Antibody substitutions at a charged surface of dTDP-4-dehydrorhamnose 3,5-epimerase

The antibody Fv covered a surface of strands and loops on dTDP-4-dehydrorhamnose 3,5-epimerase from Leptospira kmetyi, mostly a C-terminal stretch rich in arginine and aspartate. Each effect described here was judged from a predicted structure, so both structures and outcomes were computed, not measured.

Target sequence: MVPGAVKAWKRHRRQTQNLTVPIGRVRFAIWDDREDSPTRGTVYMVELGRPDHYRRLRIPAGLWYGFCCLSPQPALIANCADLPHDPHDAELRPQDDARIPYSW

Starting design: VH: EVQLVQSGAEVKKPGASVKVSCKASGYDFDNSTLYWVRQAPGQGLEWIGEIVTLDLSTNFNEKFKSRATLTVDTSTSTAYLELSSLRSEDTAVYYCARNSKENYWGQGTLVTVSS VL: DIQMTQSPSSLSASVGDRVTITCKASQNVLNSLAWFQQKPGKAPKGLIRSASTLLSGVPSRFSGSGSGTDFTLTISSLQPEDFATYYCQQYRSDPITFGQGTKVEIK

Predicted starting complex, target first:
């Protein structure tokens, strides 16, 4: 992932994402649009990367997410999903989508 | 400059179908959402549905779901609305619009349904 | 479907007046509320998104407020070009729905 690049927005119906950033620094934005969620409407922002923010980010199914590279060098994002890849599991929306209350 | 240019006015008989085009320019059409809205003469705005060009997924107002078809042609950056089984109450101006943080609309296409 | 109800349906005002239009949603739409202006024979023009965020090129005399179910569009000092019909739109839940419109006319 090159500096300044944005990849957004994706939502999985079933799959949980488990993400780390072993190289570089990445900001994640997560929008909770789940119908019965007590945090519906919330946008979460979290930065991952070494050394100060090396953590596993768990994104459950049903959440919209995207990310951008904050570091001046390329970033590496490692993902360990709980289910095998299924192209029908993912939904996409453009990064400037009007429904998602976050601007990159 | 973002532009959405729609096809010309149509006159149709009840029971026919109409296909309205919306040609986009000035932005990345392949990474966008377009929606369609209609406005009957002297009336308010009614959302028909939307298409996401990234994965071709669609969402419809249930009122139109059985009669409306949304498609895109990425090679020409053009979106299409097809509405079948037309009735006189389908007489309206049909708009395409880009669903983005900044708001852009086509000029509208008058569809008149009369016997 | 979420019903959007505007008040008033029409109003008459003079240049320089402060104009307030309200929009009530039948269900909580959080801040997923937009305002549009439409002049006769023209496509709608976006004014505000996210209840209170002005779109590019929209004059600062327009402002939006509210959240949840009760929303307000305010024009602080009405100008000749502001005589139009105004619509609120919720985009929280499908189908996207609009208010019935508020016509602002010259007094």
């Amino acid at each position: 992932m090159v500096p300044g690049a944005v990849k957004a927005w994706k939502r999985h119906r079933r799959q949980t994402q488990n993400l780390t950033v072993p190289i570089g620094r990445v900001r994640f934005a997560i929008w909770d649009d789940r119908e019965d969620s007590p945090t519906r409407g919330t946008v979460y922002m979290v930065e991952l990367g070494r050394p100060d923010h090396y953590r596993r980010l768990r994104i459950p199914a049903g959440l919209w997410y995207g990310f951008c590279c904050l570091s001046p060098q390329p970033a590496l994002i490692a993902n360990c999903a709980d289910l095998p890849h299924d192209p029908h599991d993912a939904e996409l929306r453009p990064q400037d989508d009007a429904r998602i209350p976050y601007s990159w | 400059e973002v532009q959405l240019v729609q096809s010309g006015a149509e006159v149709k008989k009840p029971g026919a179908s109409v296909k309205v085009s919306c040609k986009a320019s000035g932005y990345d059409f392949d990474n966008s959402t377009l929606y369609w809205v209609r406005q009957a003469p002297g009336q308010g705005l009614e959302w028909i549905g939307e298409i996401v060009t990234l994965d071709l997924s669609t969402n419809f107002n249930e009122k139109f779901k059985s009669r409306a078809t949304l498609t895109v042609d990425t090679s020409t950056s053009t979106a299409y609305l097809e509405l079948s089984s037309l009735r006189s109450e389908d007489t309206a101006v049909y708009y395409c619009a880009r669903n983005s943080k900044e708001n852009y609309w086509g000029q509208g296409t008058l569809v008149t349904v009369s016997s | 479907d979420i019903q959007m109800t505007q008040s008033p349906s029409s109003l008459s005002a003079s240049v320089g007046d402060r104009v307030t239009i309200t929009c009530k949603a039948s269900q909580n739409v959080l801040n997923s509320l937009a305002w549009f202006q439409q002049k006769p024979g023209k496509a709608p023009k976006g004014l505000i998104r996210s209840a209170s965020t002005l779109l590019s090129g929209v004059p600062s005399r327009f402002s939006g407020s509210g959240s949840g179910t009760d929303f307000t569009l305010t024009i602080s000092s009405l100008q000749p070009e502001d005589f139009a019909t105004y619509y609120c739109q919720q985009y929280r839940s499908d189908p996207i729905t609009f208010g019935q419109g508020t016509k602002v006319e010259i007094k």

Numbering runs sequentially along each chain, and residues without a chain name belong to the target.

Round 1 made light-chain substitutions R to D at position 49, Y to F at 91 and R to Q at 92. The framework residue R49 had grazed target S103; in CDR-L3, Y91 lay against target R99, while R92 paired with target D33 but crowded the like-charged R40. Predicted binding was weaker. Light-chain F91 and Q92 still packed, but the D33 salt bridge disappeared and heavy-chain K101 lost its bond to Y102, possibly contributing.

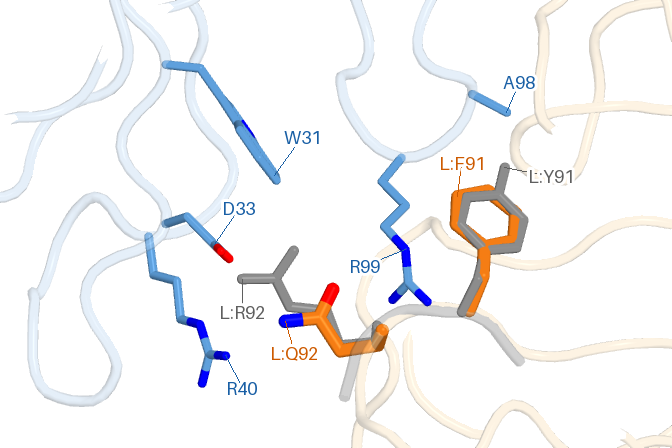
Light-chain R to Q at 92 and Y to F at 91 near target D33, R40 and R99, with old side chains gray, new ones orange and target residues blue. Each close-up shows one of several predicted models, with close polar atoms joined by dashes; some don't hold up in repeat predictions, and the text doesn't count them.

Round 2 changed heavy-chain N to H at position 99 and K to R at 101, both in CDR-H3, and light-chain I to T at 96. The asparagine had skimmed R93 and D96 through R99, the lysine hydrogen-bonded to the backbone of D96, D97, I100 and Y102, and the isoleucine rested on R99. The design ranked worse. No reliable binding position emerged, leaving the cause unclear.

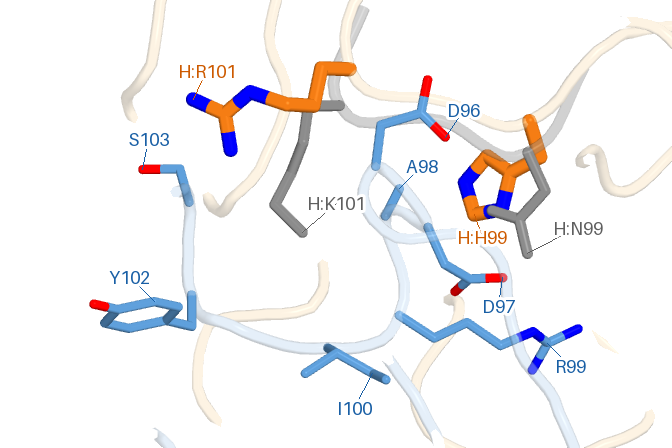
Heavy-chain K to R at 101 and N to H at 99 beside target D96 through I100.

Round 3 revisited that heavy-chain asparagine and lysine, with N to D at position 99 and K to I at 101, adding S to T at 32, a CDR-H1 residue grazing P94. Binding became far less likely, by the model. The complex was uncertain, though an added acid near D96 and D97 could have been repelled.

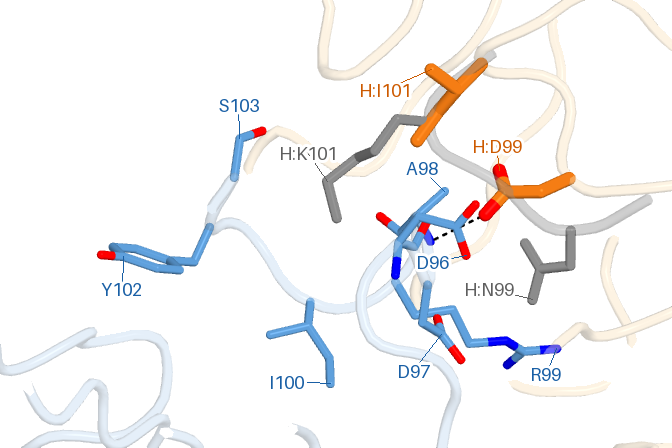
Heavy-chain K to I at 101 and N to D at 99 near target D96, D97 and Y102.

Round 4 combined heavy-chain S to W at position 100, which had brushed D96 and A98, with light-chain R to K at 92 and I to L at 96, the contacts for D33, R40 and R99. Predicted binding was much weaker. The Fv could not be placed confidently; tryptophan may have been too bulky.

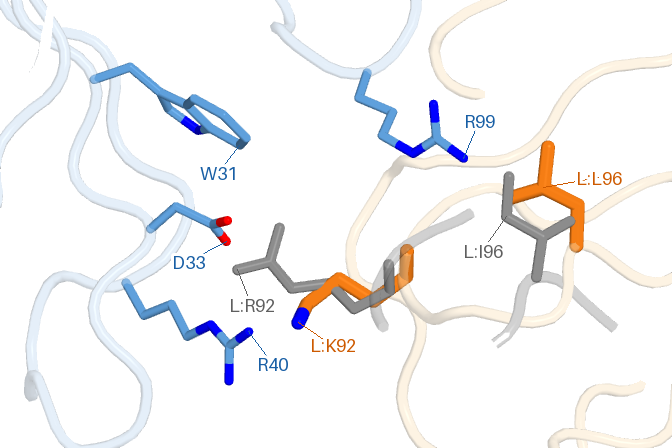
Light-chain R to K at 92 and I to L at 96 with target D33, R40 and R99.

Round 5 introduced heavy-chain D to E at position 55 in CDR-H2 and N to R at 99, plus light-chain Y to F at 91. The originals had touched target L92, the loop around D97, and R99, respectively. The design ranked far worse and had no dependable orientation. Placing an arginine near R93 and R99 may have caused repulsion.

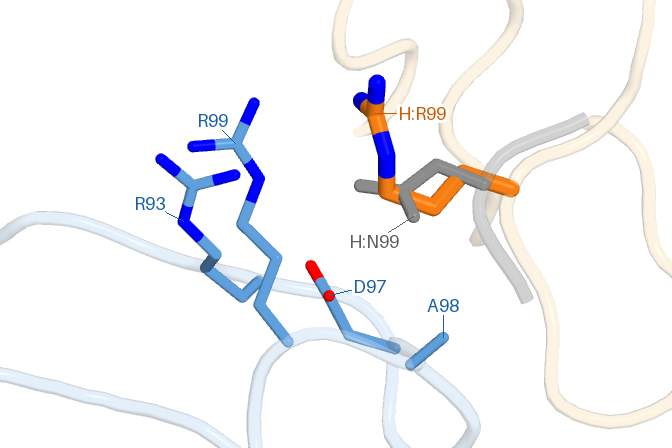
Heavy-chain N to R at 99 near target R93 and R99.

Round 6 made one light-chain substitution, R to L at position 92, replacing the residue that bridged to D33 beside R40. Predicted binding was stronger, and this became the best design so far. Leucine still packed against R40, heavy-chain T33 gained a hydrogen bond to D97, and light-chain Y91 reached A98. Relieving repulsion while keeping hydrophobic contact probably outweighed the lost salt bridge, although glutamine, amid other substitutions, had brought no such gain.

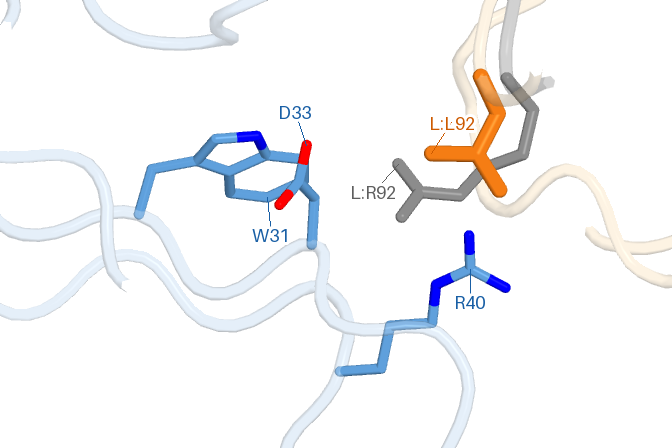
Light-chain R to L at 92 beside target W31, D33 and R40.

Round 7 changed heavy-chain D to N at position 55, which had packed on target L92 and hydrogen-bonded to its backbone. The ranking was essentially unchanged, and the substitution was not kept. Asparagine retained only the packing, suggesting that the bond mattered little. Light-chain L30 gained W31 while light-chain L92 left R40.

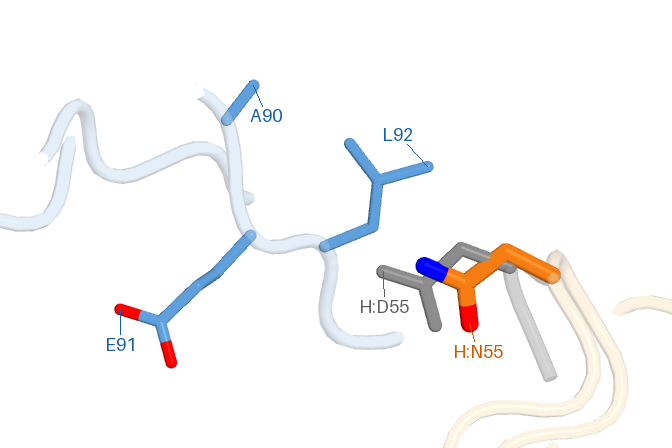
Heavy-chain D to N at 55 beside target E91 and L92.

Round 8 combined heavy-chain S to D at position 100, near D96, with light-chain L to A at 30 in CDR-L1 and S to T at 93. The leucine had packed on R40, and the light-chain serine had grazed E35 and R40. The set was expected to hurt. Threonine hydrogen-bonded to R40, but alanine scarcely reached it and the new aspartate pressed against D96, a plausible charge conflict.

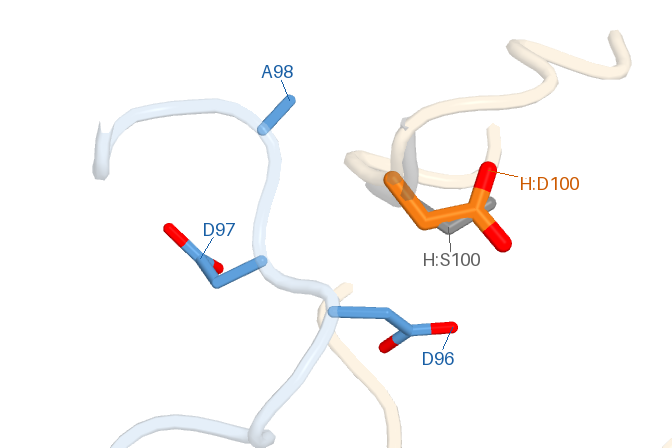
Heavy-chain S to D at 100 next to target D96 and D97.

Round 9 changed light-chain I to W at position 96, against R99. Predicted binding stayed about level, so isoleucine remained. Tryptophan also packed on R99, suggesting room for a large ring, while heavy-chain N99 took over the D97 hydrogen bond from heavy-chain T33.

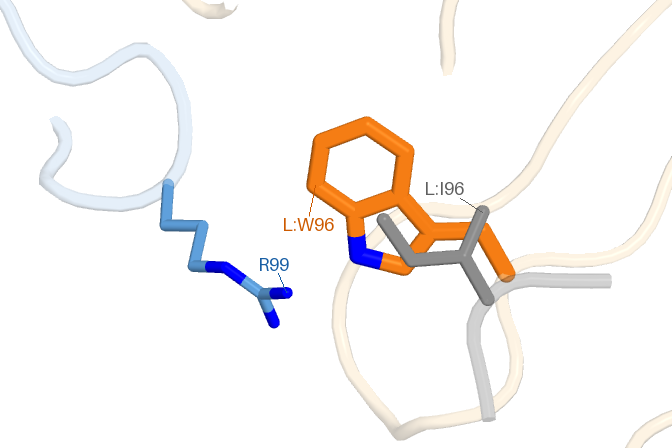
Light-chain I to W at 96 against target R99.

Round 10 made heavy-chain substitutions N to W at position 31, E to K at 50 and V to L at 52. The asparagine and valine had lain lightly near P94, while the CDR-H2 glutamate formed salt bridges with R93 and R99. The model made binding far less likely and found no convincing arrangement. Charge reversal facing these arginines was the likeliest cause, though it was not isolated.

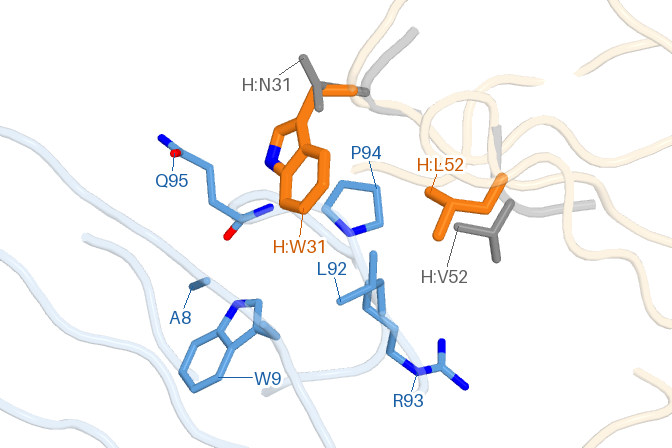
Heavy-chain N to W at 31 and V to L at 52 near target L92 through Q95.

Round 11 combined heavy-chain L to F at position 54, which had covered target L92, R93 and P94, with light-chain L to E at 92 and I to E at 96, which had packed on R40 and R99. Predicted binding weakened sharply. With the complex unresolved the reason stayed open, but simply placing acids near arginines did not appear sufficient.

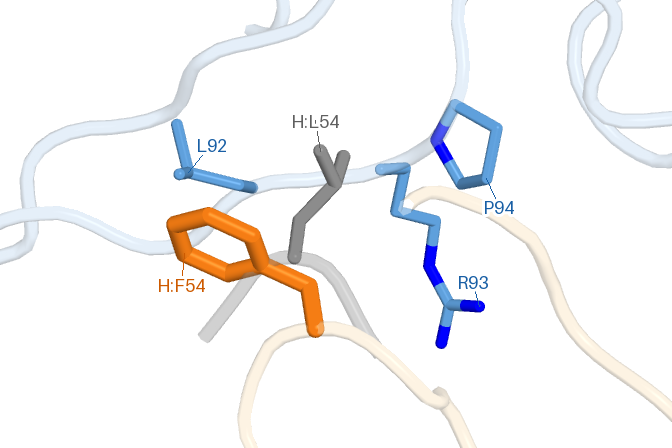
Heavy-chain L to F at 54 over target L92, R93 and P94.

Round 12 changed heavy-chain K to F at position 101, the backbone-binding lysine, and light-chain L to Q at 30 and Y to E at 91, which had packed on R40 and on A98 and R99, respectively. The result ranked worse. Phenylalanine kept only the main-chain bond to D96, and glutamate hardly touched A98 or R99. Glutamine's new bond to the R40 backbone apparently could not compensate.

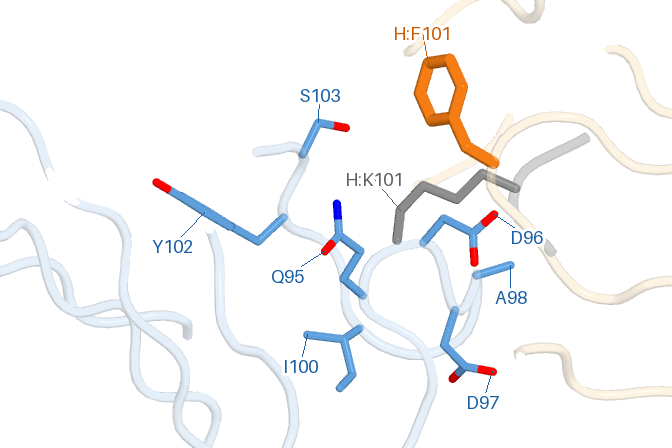
Heavy-chain K to F at 101 near target D96, I100 and Y102.

Round 13 introduced heavy-chain E to M at position 50, the partner of R93 and R99, and light-chain L to G at both 30 and 92, which had rested on R40. These were expected to hurt greatly. Methionine only brushed the arginines and the glycines largely abandoned R40, so lost charge pairing and lost packing could both have contributed.

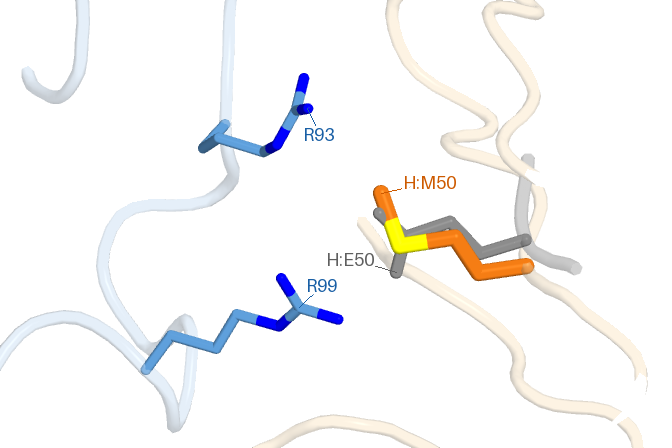
Heavy-chain E to M at 50 facing target R93 and R99.

Round 14 altered light-chain CDR-L3 with Y to F at position 91, L to P at 92 and D to A at 94. These had packed on A98 and R99, packed on R40, and formed a salt bridge with R99, respectively. Binding was less likely, by the model. Phenylalanine preserved its contacts, but proline and alanine held none and light-chain I96 left R99, probably loosening the loop's grip.

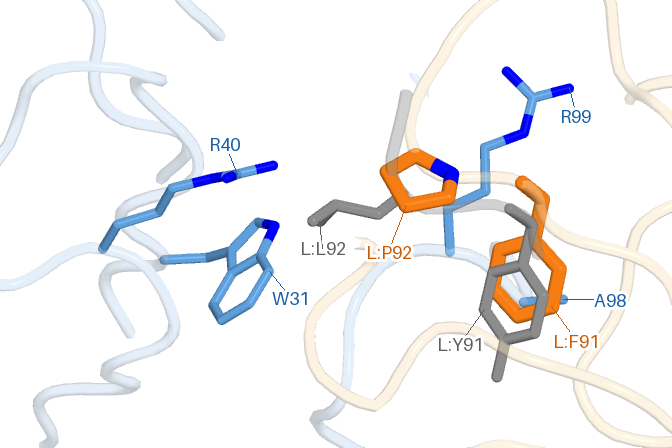
Light-chain Y to F at 91 and L to P at 92 near target R40, A98 and R99.

Round 15 made heavy-chain substitutions V to L at position 52, S to K at 100 and K to Y at 101. The first two had grazed P94 and D96, respectively, while the third bound the target backbone. Predicted binding was weaker. The new lysine paired with D96 and tyrosine bonded to Y102 and S103, but heavy-chain R98 lost its D96 bridge and heavy-chain L54 left R93 and P94, suggesting an unfavorable shift.

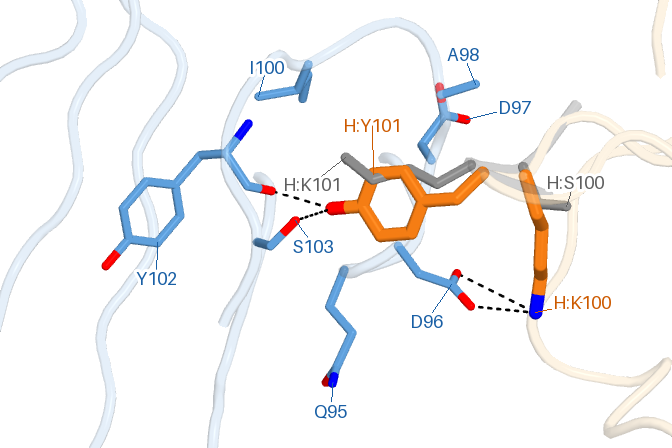
Heavy-chain K to Y at 101 and S to K at 100 near target D96, Y102 and S103.

Round 16 changed heavy-chain V to I at position 52 and L to Q at 54, both along target L92 to P94, and the backbone-binding K to S at 101. The design ranked about the same and was not adopted. Isoleucine packed on R93, glutamine on target L92 alone, and serine kept the main-chain bond to D96. The lysine side chain thus seemed dispensable in this combination.

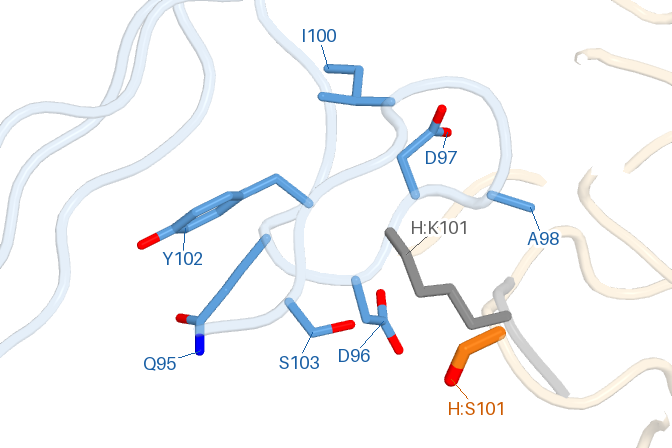
Heavy-chain K to S at 101 near target D96, D97 and Y102.

Round 17 made heavy-chain substitutions S to A at position 32, D to N at 55 and R to Y at 98 in CDR-H3. The originals had grazed P94, contacted target L92 and formed a salt bridge with D96, respectively. The design ranked better and became the best design so far. Alanine still grazed P94, asparagine packed on target L92, and tyrosine made no lasting contact, while heavy-chain Y27 gained a hydrogen bond to D96. Since the asparagine had been neutral alone, the gain probably involved position 32 or 98, perhaps through loop repositioning.

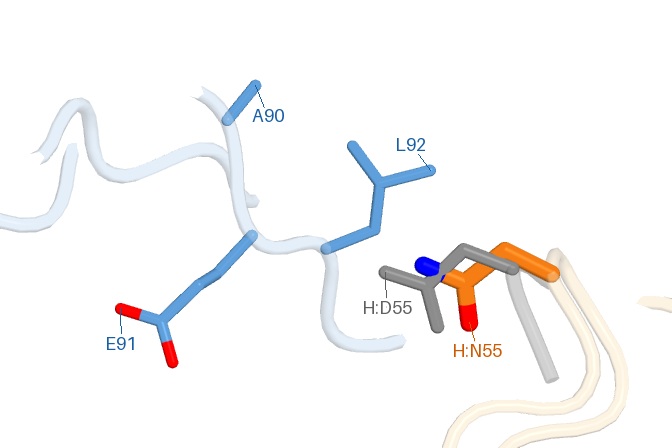
Heavy-chain D to N at 55 near target A90, E91 and L92.

Round 18 changed light-chain D to E at position 94, the acid paired with R99. Predicted binding hardly moved, and aspartate stayed. The longer glutamate bridged both R93 and R99, perhaps adding little because heavy-chain E50 already engaged them.

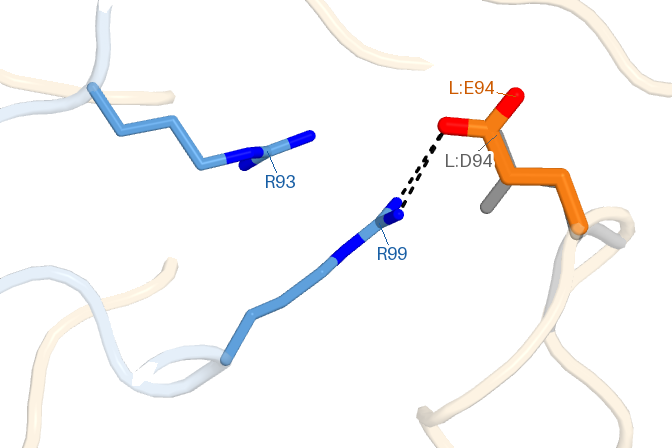
Light-chain D to E at 94 with target R93 and R99.

The best design overall came from round 17 and carried light-chain R to L at 92 with heavy-chain S to A at 32, D to N at 55 and R to Y at 98. It ranked far better than the start, with a moderately confident predicted interface.

Final design: VH: EVQLVQSGAEVKKPGASVKVSCKASGYDFDNATLYWVRQAPGQGLEWIGEIVTLNLSTNFNEKFKSRATLTVDTSTSTAYLELSSLRSEDTAVYYCAYNSKENYWGQGTLVTVSS VL: DIQMTQSPSSLSASVGDRVTITCKASQNVLNSLAWFQQKPGKAPKGLIRSASTLLSGVPSRFSGSGSGTDFTLTISSLQPEDFATYYCQQYLSDPITFGQGTKVEIK

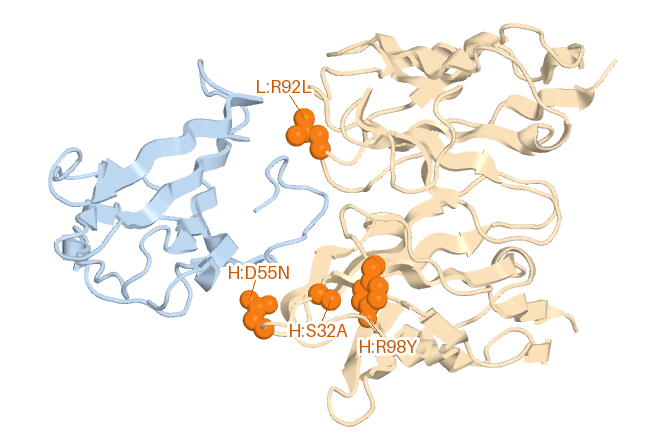
The final complex, with the target pale blue, the binder pale orange and side chains differing from the start as orange spheres.

The predictions favored acids at heavy-chain 50 and light-chain 94 facing R93 and R99, with light-chain Y91 and isoleucine or tryptophan at light-chain 96 packing on R99. Around R40 they favored leucines at light-chain 30 and 92, the latter preferred to arginine despite its lost salt bridge. Heavy-chain L54 and N55 covered the strand around target L92. D96 and D97 accepted neutral hydrogen-bond partners, heavy-chain Y27 and T33, while heavy-chain 101 bonded to the target backbone as lysine or, in one combination, serine. On evidence from combined substitutions only, the predictions argued against replacing heavy-chain E50 or N99, putting bulky hydrophobic residues at heavy-chain 101, adding acids beside D96, or stripping away the side chains that met R40.